The binder covers a mostly loop-built surface of a biotin-protein ligase N-terminal domain-containing protein, where aromatic side chains lie between an aspartate on one side and arginines and a lysine on the other. Predicted complexes are the basis for judging each change, so structures and outcomes alike are computed rather than measured.

Target: MPKTKLALFNHHPECSIDCCNGMIEALSPEYRVDLFTKEQFNRVILKDYAAVMFPGGIGDSHTHYNFFTRRQGNMLAEYVETGGKYIGICMGAYWAGPWYFDLLEGIDVVQYIKRPGTEIKRSYGTTANITWCDNEYSLKNYDMFFYDGCTFIGDENTFETVARYANGDPMAIVQGNIGLIGCHPESEQHWYDKRYLKKHWHHREHHKLLKQFVNDLL

Starting binder: MKFSSPEAAAEIHSLFTEEELLDVYDAQQRFKKKGINVSFDDFARAAYKFPPGDDDLEYYLRRNFQ

A model of the two together, with the target as the first chain:
């Protein structure tokens, strides 16, 4: 049986090389991950893919405001409206929000470090203590890689919260065909090759969470 | 690690803990072995922007510091 196909947006420097590679590594054993660039965006046949994915990014969110065209946003909105799945991690989650693709209903995507009661105050990479809601009987706690990740503000009756930050804010959500993650479950061992991070290397356990998130959405 | 001025040293120490600066220095040495020779100040400023891993940092440094 051929593997289910997922499309991953890949355009540097706006997309992180490390984040793209992490998503490929985490998902490629079970899925065929095809890359597409901004130049290829208008030609990609999104309906041939079970989901379109947007990775974490680099740089100032203000400089990304006009990065995508209205046509590109309309293509994504039509894809999602007709049953396509959107998966966004970190910057890819921000891009689903009202300042970019505007795919969500009643949800703002905002910086977690700006929220009241947060344990993380810098954009510099660290781990966030999060609780993943595996099922109604199982809540598991993880130290997941965080690099200026987002949270989601809106009526929580209108979306499913899959994971939460320590302060209770949503970290991973699903609304209809849209799945978004604020932290980095796709992180690879080399991201942790720093004195304060080595003990937090997840030995690919977080890759299993990402695979589950994707499987459940599809 | 060698700073270009006392002002640069003060700036960099305001961004990083001492432990983090050891990691930045280690990364600078890895990049030096790849032929990317950048002052500690410039390397540290770049590294602060690209925390996940070395690939984004390498892309940035090759574009901006030849």
């Amino acid at each position: 049986m051929p593997k289910t196909k997922l499309a991953l947006f890949n355009h540097h420097p706006e997309c992180s090389i490390d984040c793209c590679n992490g998503m490929i590594e985490a998902l490629s054993p079970e899925y065929r991950v095809d890359l597409f660039t901004k130049e290829q965006f208008n030609r990609v046949i999104l309906k041939d893919y079970a989901a379109v994915m947007f990775p974490g990014g680099i740089g100032d969110s203000h400089t990304h405001y006009n990065f995508f065209t209205r046509r590109q946003g309309n293509m994504l909105a039509e894809y999602v409206e007709t049953g396509g799945k959107y998966i966004g991690i970190c910057m890819g989650a921000y891009w689903a929000g009202p300042w970019y693709f505007d795919l969500l209903e009643g949800i703002d995507v905002v910086q977690y470090i700006k929220r009241p009661g947060t344990e993380i105050k810098r954009s510099y990479g660290t781990t966030a203590n999060i609780t993943w809601c595996d099922n109604e009987y199982s809540l598991k706690n993880y130290d997941m890689f965080f690099y200026d990740g987002c949270t989601f503000i809106g009526d929580e009756n209108t979306f499913e919260t899959v994971a939460r930050y320590a302060n209770g804010d949503p970290m991973a959500i699903v609304q209809g065909n849209i799945g978004l993650i604020g932290c980095h479950p796709e992180s690879e061992q080399h991201w942790y090759d720093k004195r304060y991070l080595k003990k937090h290397w997840h030995h690919r356990e977080h890759h299993k969470l990402l695979k589950q998130f994707v499987n459940d959405l599809l | 690690m060698k700073f270009s001025s006392p002002e640069a040293a003060a700036e960099i120490h305001s961004l990083f803990t001492e432990e983090e600066l050891l990691d930045v220095y280690d990364a600078q040495q890895r990049f030096k072995k790849k032929g990317i020779n950048v002052s500690f100040d410039d390397f540290a400023r770049a590294a602060y922007k690209f925390p996940p891993g070395d690939d984004d940092l390498e892309y940035y440094l090759r574009r901006n510091f030849q």

The binder's second helix presents acidic side chains to the target's Arg122 and Arg195. The loop after its third helix runs past the target's Tyr147 and Trp191, and its fourth helix begins against the target's Ile17 and Asp18. Each variant is made from, and compared with, the best design so far.

Swapping Leu22 to Gln in the second helix leaves predicted affinity about the same. Either side chain rests against the target's Arg195, so this contact does not seem to require a hydrophobic residue. Leucine stays.

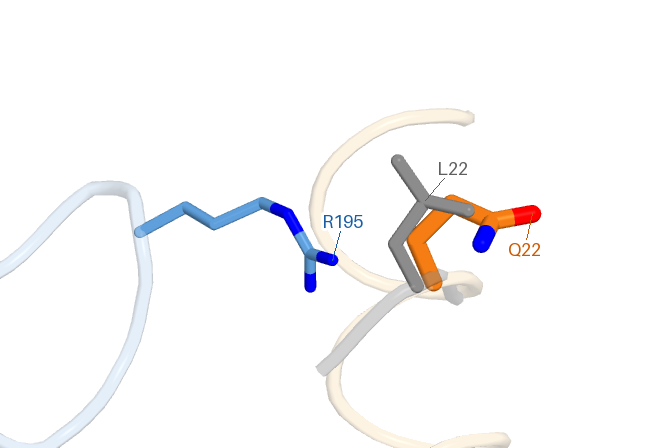
Leu22 to Gln beside the target's Arg195, with the old side chain gray, the new one orange and target residues blue. These views use one predicted model apiece and draw its polar contacts as dashes; the text counts only contacts that most of the models share.

With Glu19 to Gln, Leu22 to Arg, Pro52 to Asp and Arg63 to Lys, predicted affinity falls sharply. Positions 19 and 22 now only graze the target's Arg195, plausibly because an acid is gone and a positive charge has arrived. In the loop, Asp52 keeps proline's contact with the target's Trp191 but loses Tyr147. Position 63 contributes little either way.

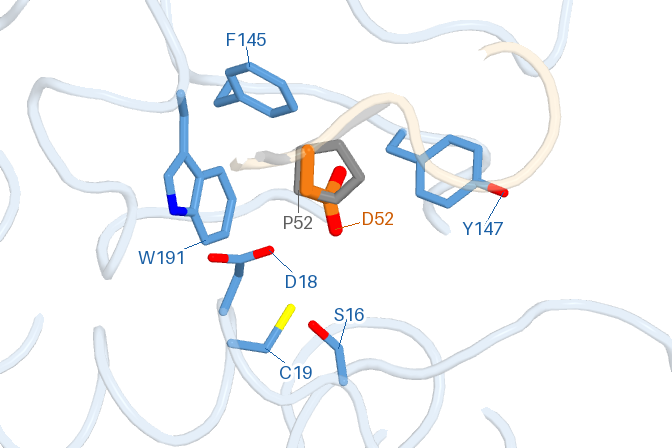
Pro52 to Asp, with the target's Phe145, Tyr147 and Trp191.

Leu22 to Ala, Asp23 to Tyr and Asp56 to Asn make a far poorer predicted binder, with no reliable placement on the target. The swaps remove Asp23's salt bridge to the target's Arg195 and alter the fourth-helix residue that hydrogen-bonds to the target's Ser16 and the backbone of Ile17 and Asp18. Either could matter.

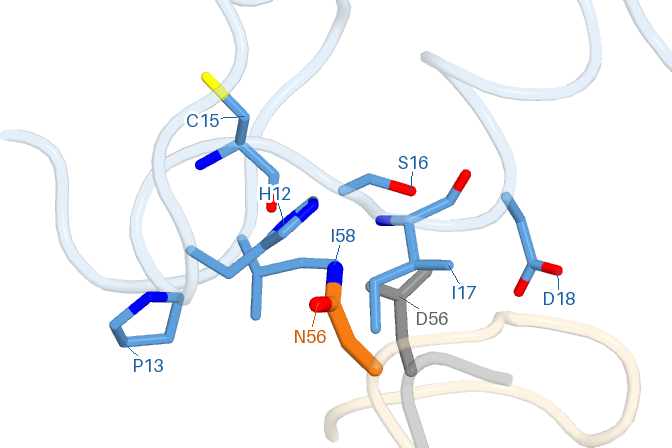
Asp56 to Asn, laid onto the earlier pose, near the target's Ser16, Ile17 and Asp18.

Changing Ala47 to Gly in the third helix lowers predicted affinity steeply, and the pose becomes uncertain. Alanine only brushes the target's Tyr124, so contacts do not explain this. Glycine may destabilize the helix leading into the binding loop.

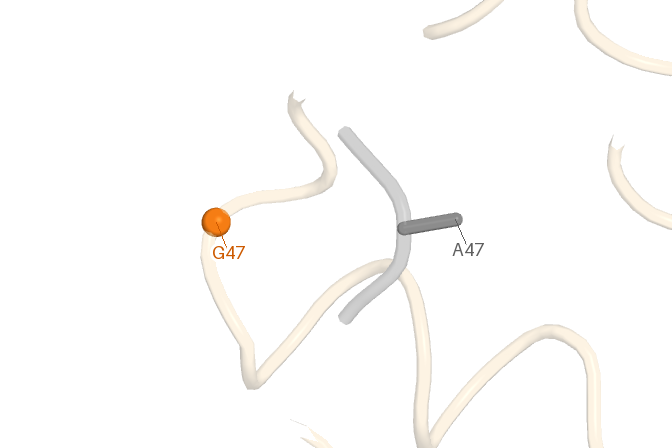
Ala47 to Gly, laid onto the earlier pose, with no target residue near enough to draw.

Asp55 to Asn, early in the fourth helix, gives a better predicted binder. Aspartate lies against the target's Ile17 but puts a negative charge near its Asp18. The similarly sized amide keeps the Ile17 contact and hydrogen-bonds to Asp18, as does its backbone, apparently turning repulsion into attraction. This becomes the best design so far.

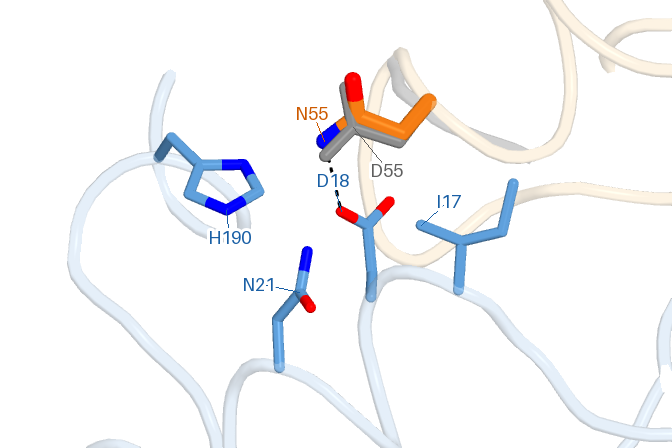
Asp55 to Asn, with the target's Ile17 and Asp18.

Combining Pro52 to Tyr, Asn55 to Arg and Tyr59 to His makes little difference to predicted affinity. Tyr52 reaches into a pocket lined by the target's Cys19, Phe145, Tyr147, His184 and Trp191. Arg55 forms salt bridges with the target's Asp18 and Glu188, and His59 hydrogen-bonds to its His12, while the binder's Lys49 loses a backbone hydrogen bond to the target's Tyr147. The added contacts bring no clear gain, and the swaps are not kept.

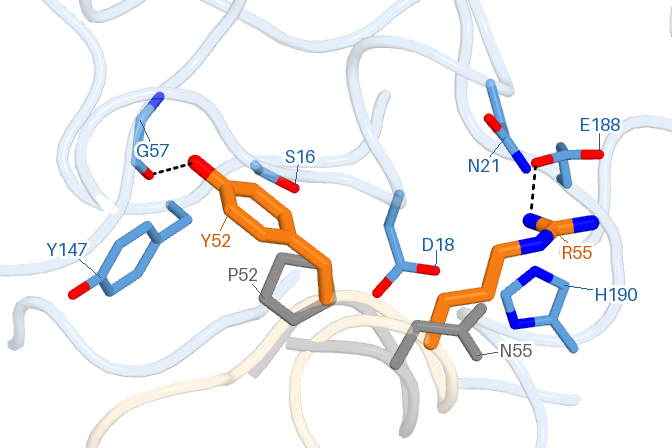
Pro52 to Tyr and Asn55 to Arg, with the target's Asp18, Gly57, Tyr147 and Glu188.

Predicted affinity drops heavily with Asp26 to Glu, Tyr48 to Ile, Lys49 to Trp and Arg63 to Tyr, and no trustworthy pose emerges. The swaps lengthen an acid paired with the target's Arg195, remove a ring from its Tyr124, and add bulk where the third helix's backbone bonds to its Tyr147. Their effects cannot be separated.

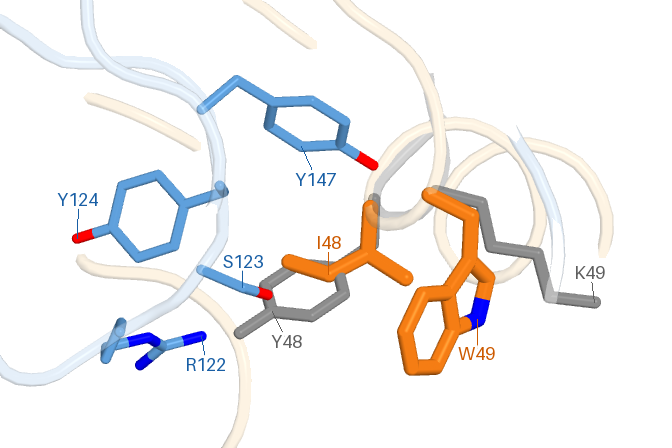
Tyr48 to Ile and Lys49 to Trp, near the target's Tyr124 and Tyr147.

With Phe40 to Leu, Phe50 to Met and Pro52 to Tyr, predicted affinity rises. Position 40, in the third helix, has no lasting target contact, and Met50 takes over phenylalanine's place against the target's Ile58. Where proline meets only the target's Trp191, Tyr52 fills the pocket and hydrogen-bonds to the backbone of the target's Gly57. That is a plausible source of the gain, but tyrosine is never tested alone and brings no net benefit alongside Arg55 and His59. All three swaps carry forward.

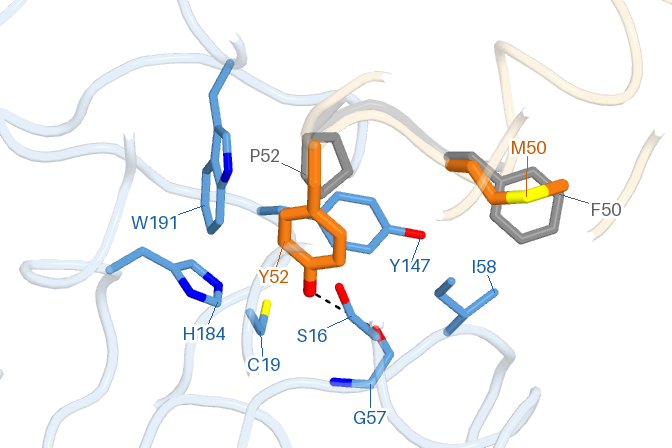
Pro52 to Tyr and Phe50 to Met, with the target's Gly57, Ile58, Tyr147, His184 and Trp191.

Phe43 to His, Ala46 to Ile, Tyr48 to His and Asp54 to Glu produce a better predicted binder. Positions 43 and 46 in the third helix make no consistent target contact, and His48 keeps a ring against the target's Tyr124. Glu54, opening the fourth helix, gains a backbone hydrogen bond to the target's Asp18 as the binder's Asp56 loses one. These small shifts do not clearly explain the gain. All four swaps join the best design so far.

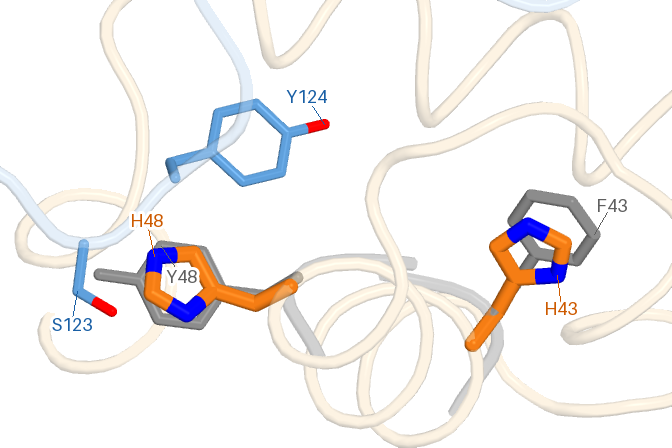
Tyr48 to His and Phe43 to His, with the target's Ser123 and Tyr124.

Glu20 to Arg, Asn55 to Asp and Asp56 to Ser send predicted affinity far down, leaving the binder without a dependable pose. Arg20 replaces the second helix's salt-bridge partner for the target's Arg122 with a like charge. Asp55 restores the acid that was unfavorable near the target's Asp18, and serine may be too short to reproduce Asp56's hydrogen bonds.

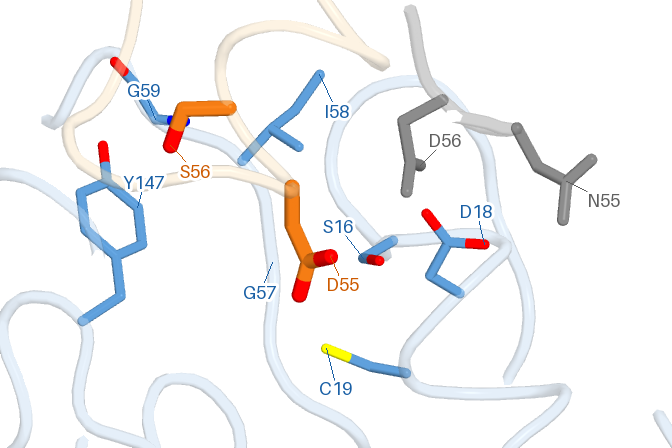
Asp56 to Ser and Asn55 to Asp, laid onto the earlier pose, near the target's Ser16 and Asp18.

The variant with Leu15 to Tyr, Glu20 to Met, Tyr52 to Asn and Asp56 to Glu is a much poorer predicted binder, and its placement is unresolved. It gives up both the acid facing the target's Arg122 and the ring in the pocket. Glu56 preserves charge, but its extra length may not suit the close fit at the target's Ser16.

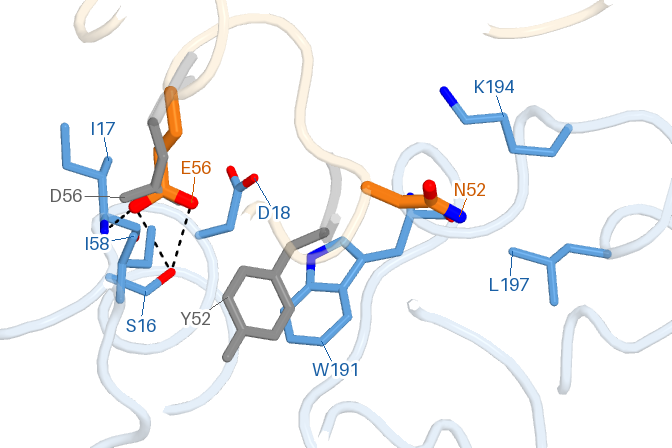
Tyr52 to Asn and Asp56 to Glu, with the target's Ser16, Ile17, Asp18 and Trp191.

Predicted affinity falls a long way with Leu15 to Lys, Asp23 to Gly, Tyr52 to Ala and Tyr59 to Ile. Lys15, in the first helix, keeps the backbone bond to the target's Arg122, and Ile59 still meets its His12 and Ile17. The likelier causes are Gly23, which lets go of the target's Arg195, and Ala52, which touches only Trp191 in the target's pocket.

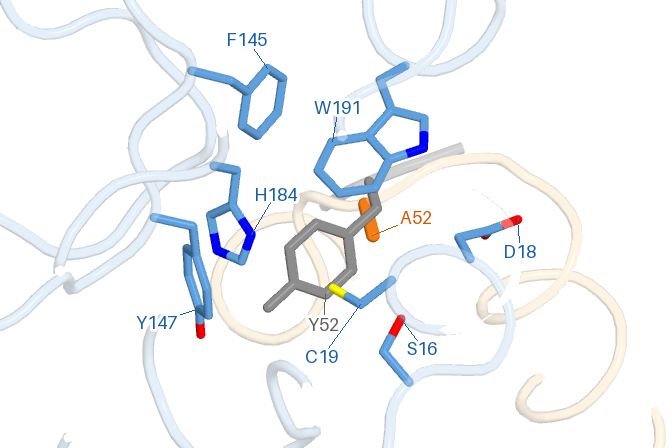
Tyr52 to Ala, with the target's Cys19, Phe145, Tyr147, His184 and Trp191.

Phe16 to Tyr, Asp23 to Ala and Glu54 to Pro yield a poorer predicted binder. Tyr16, in a loop, stays against the target's Tyr124. Ala23 touches the target's Lys194 and Tyr196 but loses the salt bridge and hydrogen bond to Arg195. Pro54 meets the target's His190 but, having no backbone NH, cannot donate a hydrogen bond to its Asp18.

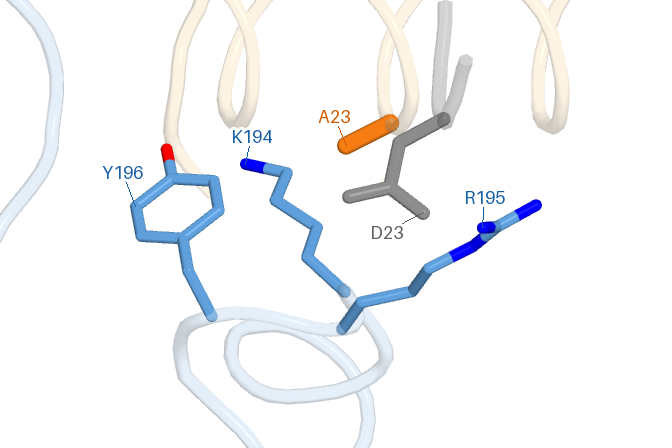
Asp23 to Ala, with the target's Lys194, Arg195 and Tyr196.

After Glu19 to Asp, Leu22 to Phe, Tyr52 to Asp and Tyr59 to Trp, predicted affinity is far lower. Phe22 and Trp59 preserve their predecessors' contacts, but the shorter Asp19 scarcely reaches the target's Arg195. Asp52 only skims the pocket, probably because a small charged group suits its aromatic walls badly.

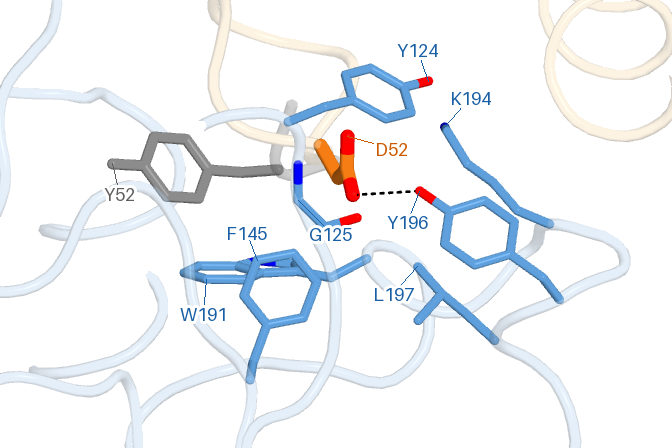
Tyr52 to Asp, with the target's Phe145, Trp191 and Lys194.

Gly53 to Phe, in the binding loop, makes a far poorer predicted binder. Glycine's backbone hydrogen bond to the target's Asp18 disappears. The new ring occupies much of the pocket and displaces the binder's Tyr52 toward the target's Tyr124 and Gly125. The two rings appear to compete for one site.

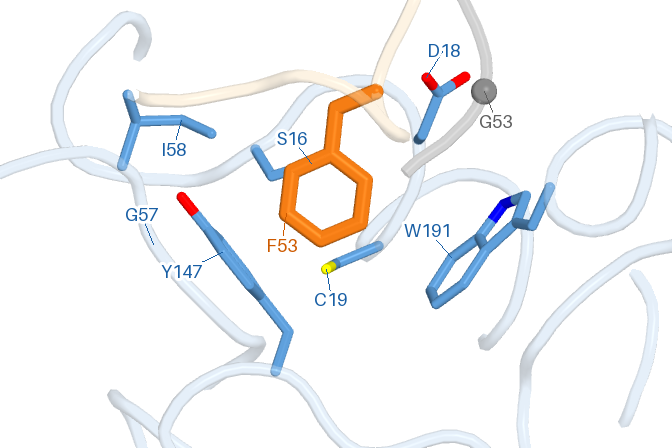
Gly53 to Phe, with the target's Ser16, Asp18, Cys19, Tyr147 and Trp191.

Replacing only Asp23, with Leu, cuts predicted affinity severely. Leucine loses the target's Lys194 and Arg195 and merely grazes its Asp193. The binder's Leu15 also loses its bond to the target's Arg122, and Phe16 and Glu20 leave the target's Tyr124, suggesting that Asp23 anchors this whole side of the binder.

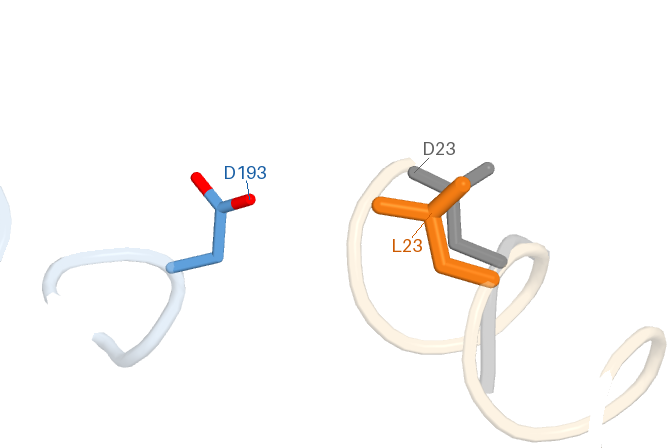
Asp23 to Leu near the target's Asp193, with the old binder laid onto the new pose.

Asp23 to Lys results in a much poorer predicted binder. Lysine forms a salt bridge with the target's Asp193 instead of Arg195, and the pose shifts. The backbone of binder residues 13 to 15 now bonds to the target's Arg195, while contacts with its Arg122 and Tyr124 are lost. The new charge pair does not appear to compensate.

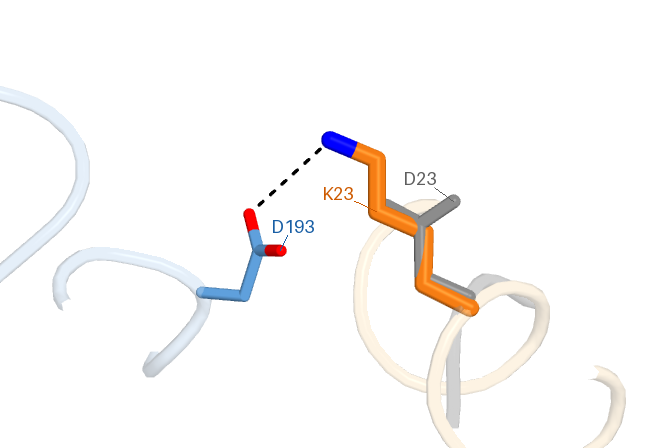
Asp23 to Lys near the target's Asp193, with the old binder laid onto the new pose.

With Asp26 to Ile, Pro51 to Asn and Glu54 to Arg, predicted affinity falls markedly. Ile26 gives up the salt bridge to the target's Arg195. Asn51 gains hydrogen bonds to the target's Tyr124 and Gly125 but loses the backbone bond to Lys194, and Arg54 moves from the target's Asp18 to His190. The binder's Tyr52 also loses some pocket contacts, perhaps because the loop is looser without proline.

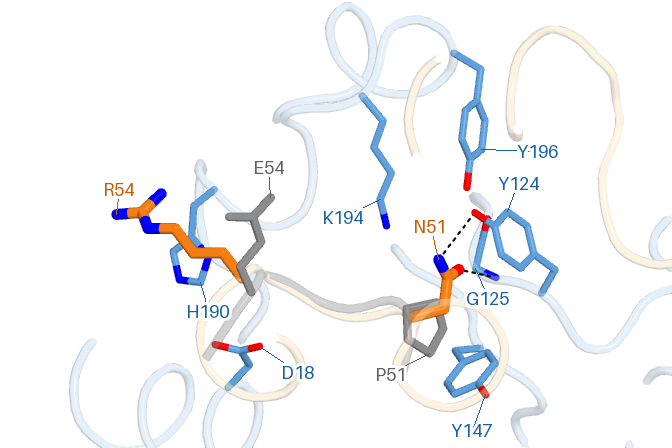
Pro51 to Asn and Glu54 to Arg, with the target's Asp18, Tyr124, Gly125 and His190.

The best design overall carries Phe40 to Leu, Phe43 to His, Ala46 to Ile, Tyr48 to His, Phe50 to Met, Pro52 to Tyr, Asp54 to Glu and Asp55 to Asn. It is a far better predicted binder than the start, with a confidently modelled interface.

Final binder: MKFSSPEAAAEIHSLFTEEELLDVYDAQQRFKKKGINVSLDDHARIAHKMPYGENDLEYYLRRNFQ

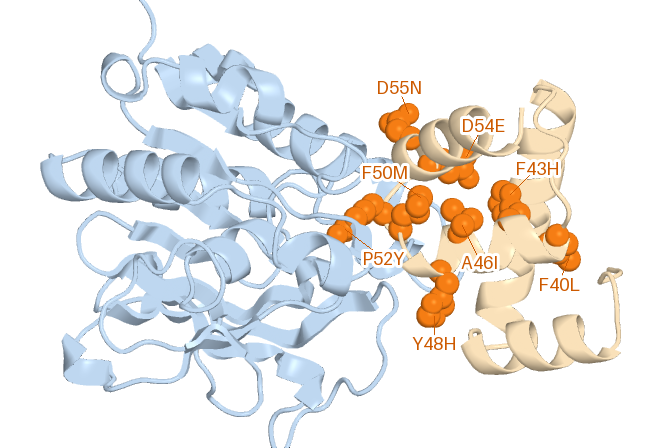
The final complex, with the target pale blue, the binder pale orange and side chains that differ from the start as orange spheres.

The predictions favor an acidic second helix facing the target's Arg122 and Arg195. The evidence is firmest for the binder's Asp23, where leucine or lysine alone is very costly. Glu19, Glu20 and Asp26 also look worth keeping, though they change only alongside other swaps. Position 22 accepts leucine or glutamine.

In the binding loop, the predictions favor tyrosine at 52 to fill the target's pocket around Tyr147 and Trp191, flanked by Pro51 and Gly53. Every variant that shrinks Tyr52 is a much poorer predicted binder, although each carries other swaps. Binder rings at 16 and 48 rest on the target's Tyr124. Near the target's Asp18, a neutral hydrogen-bond donor at binder position 55 does better than an acid. The binder's Asp56 seems worth retaining despite its like charge, since no variant replacing it has a reliable pose. The predictions argue against glycine at 47, a bulky ring at 53, and trading the second helix's acids for hydrophobic or positive side chains.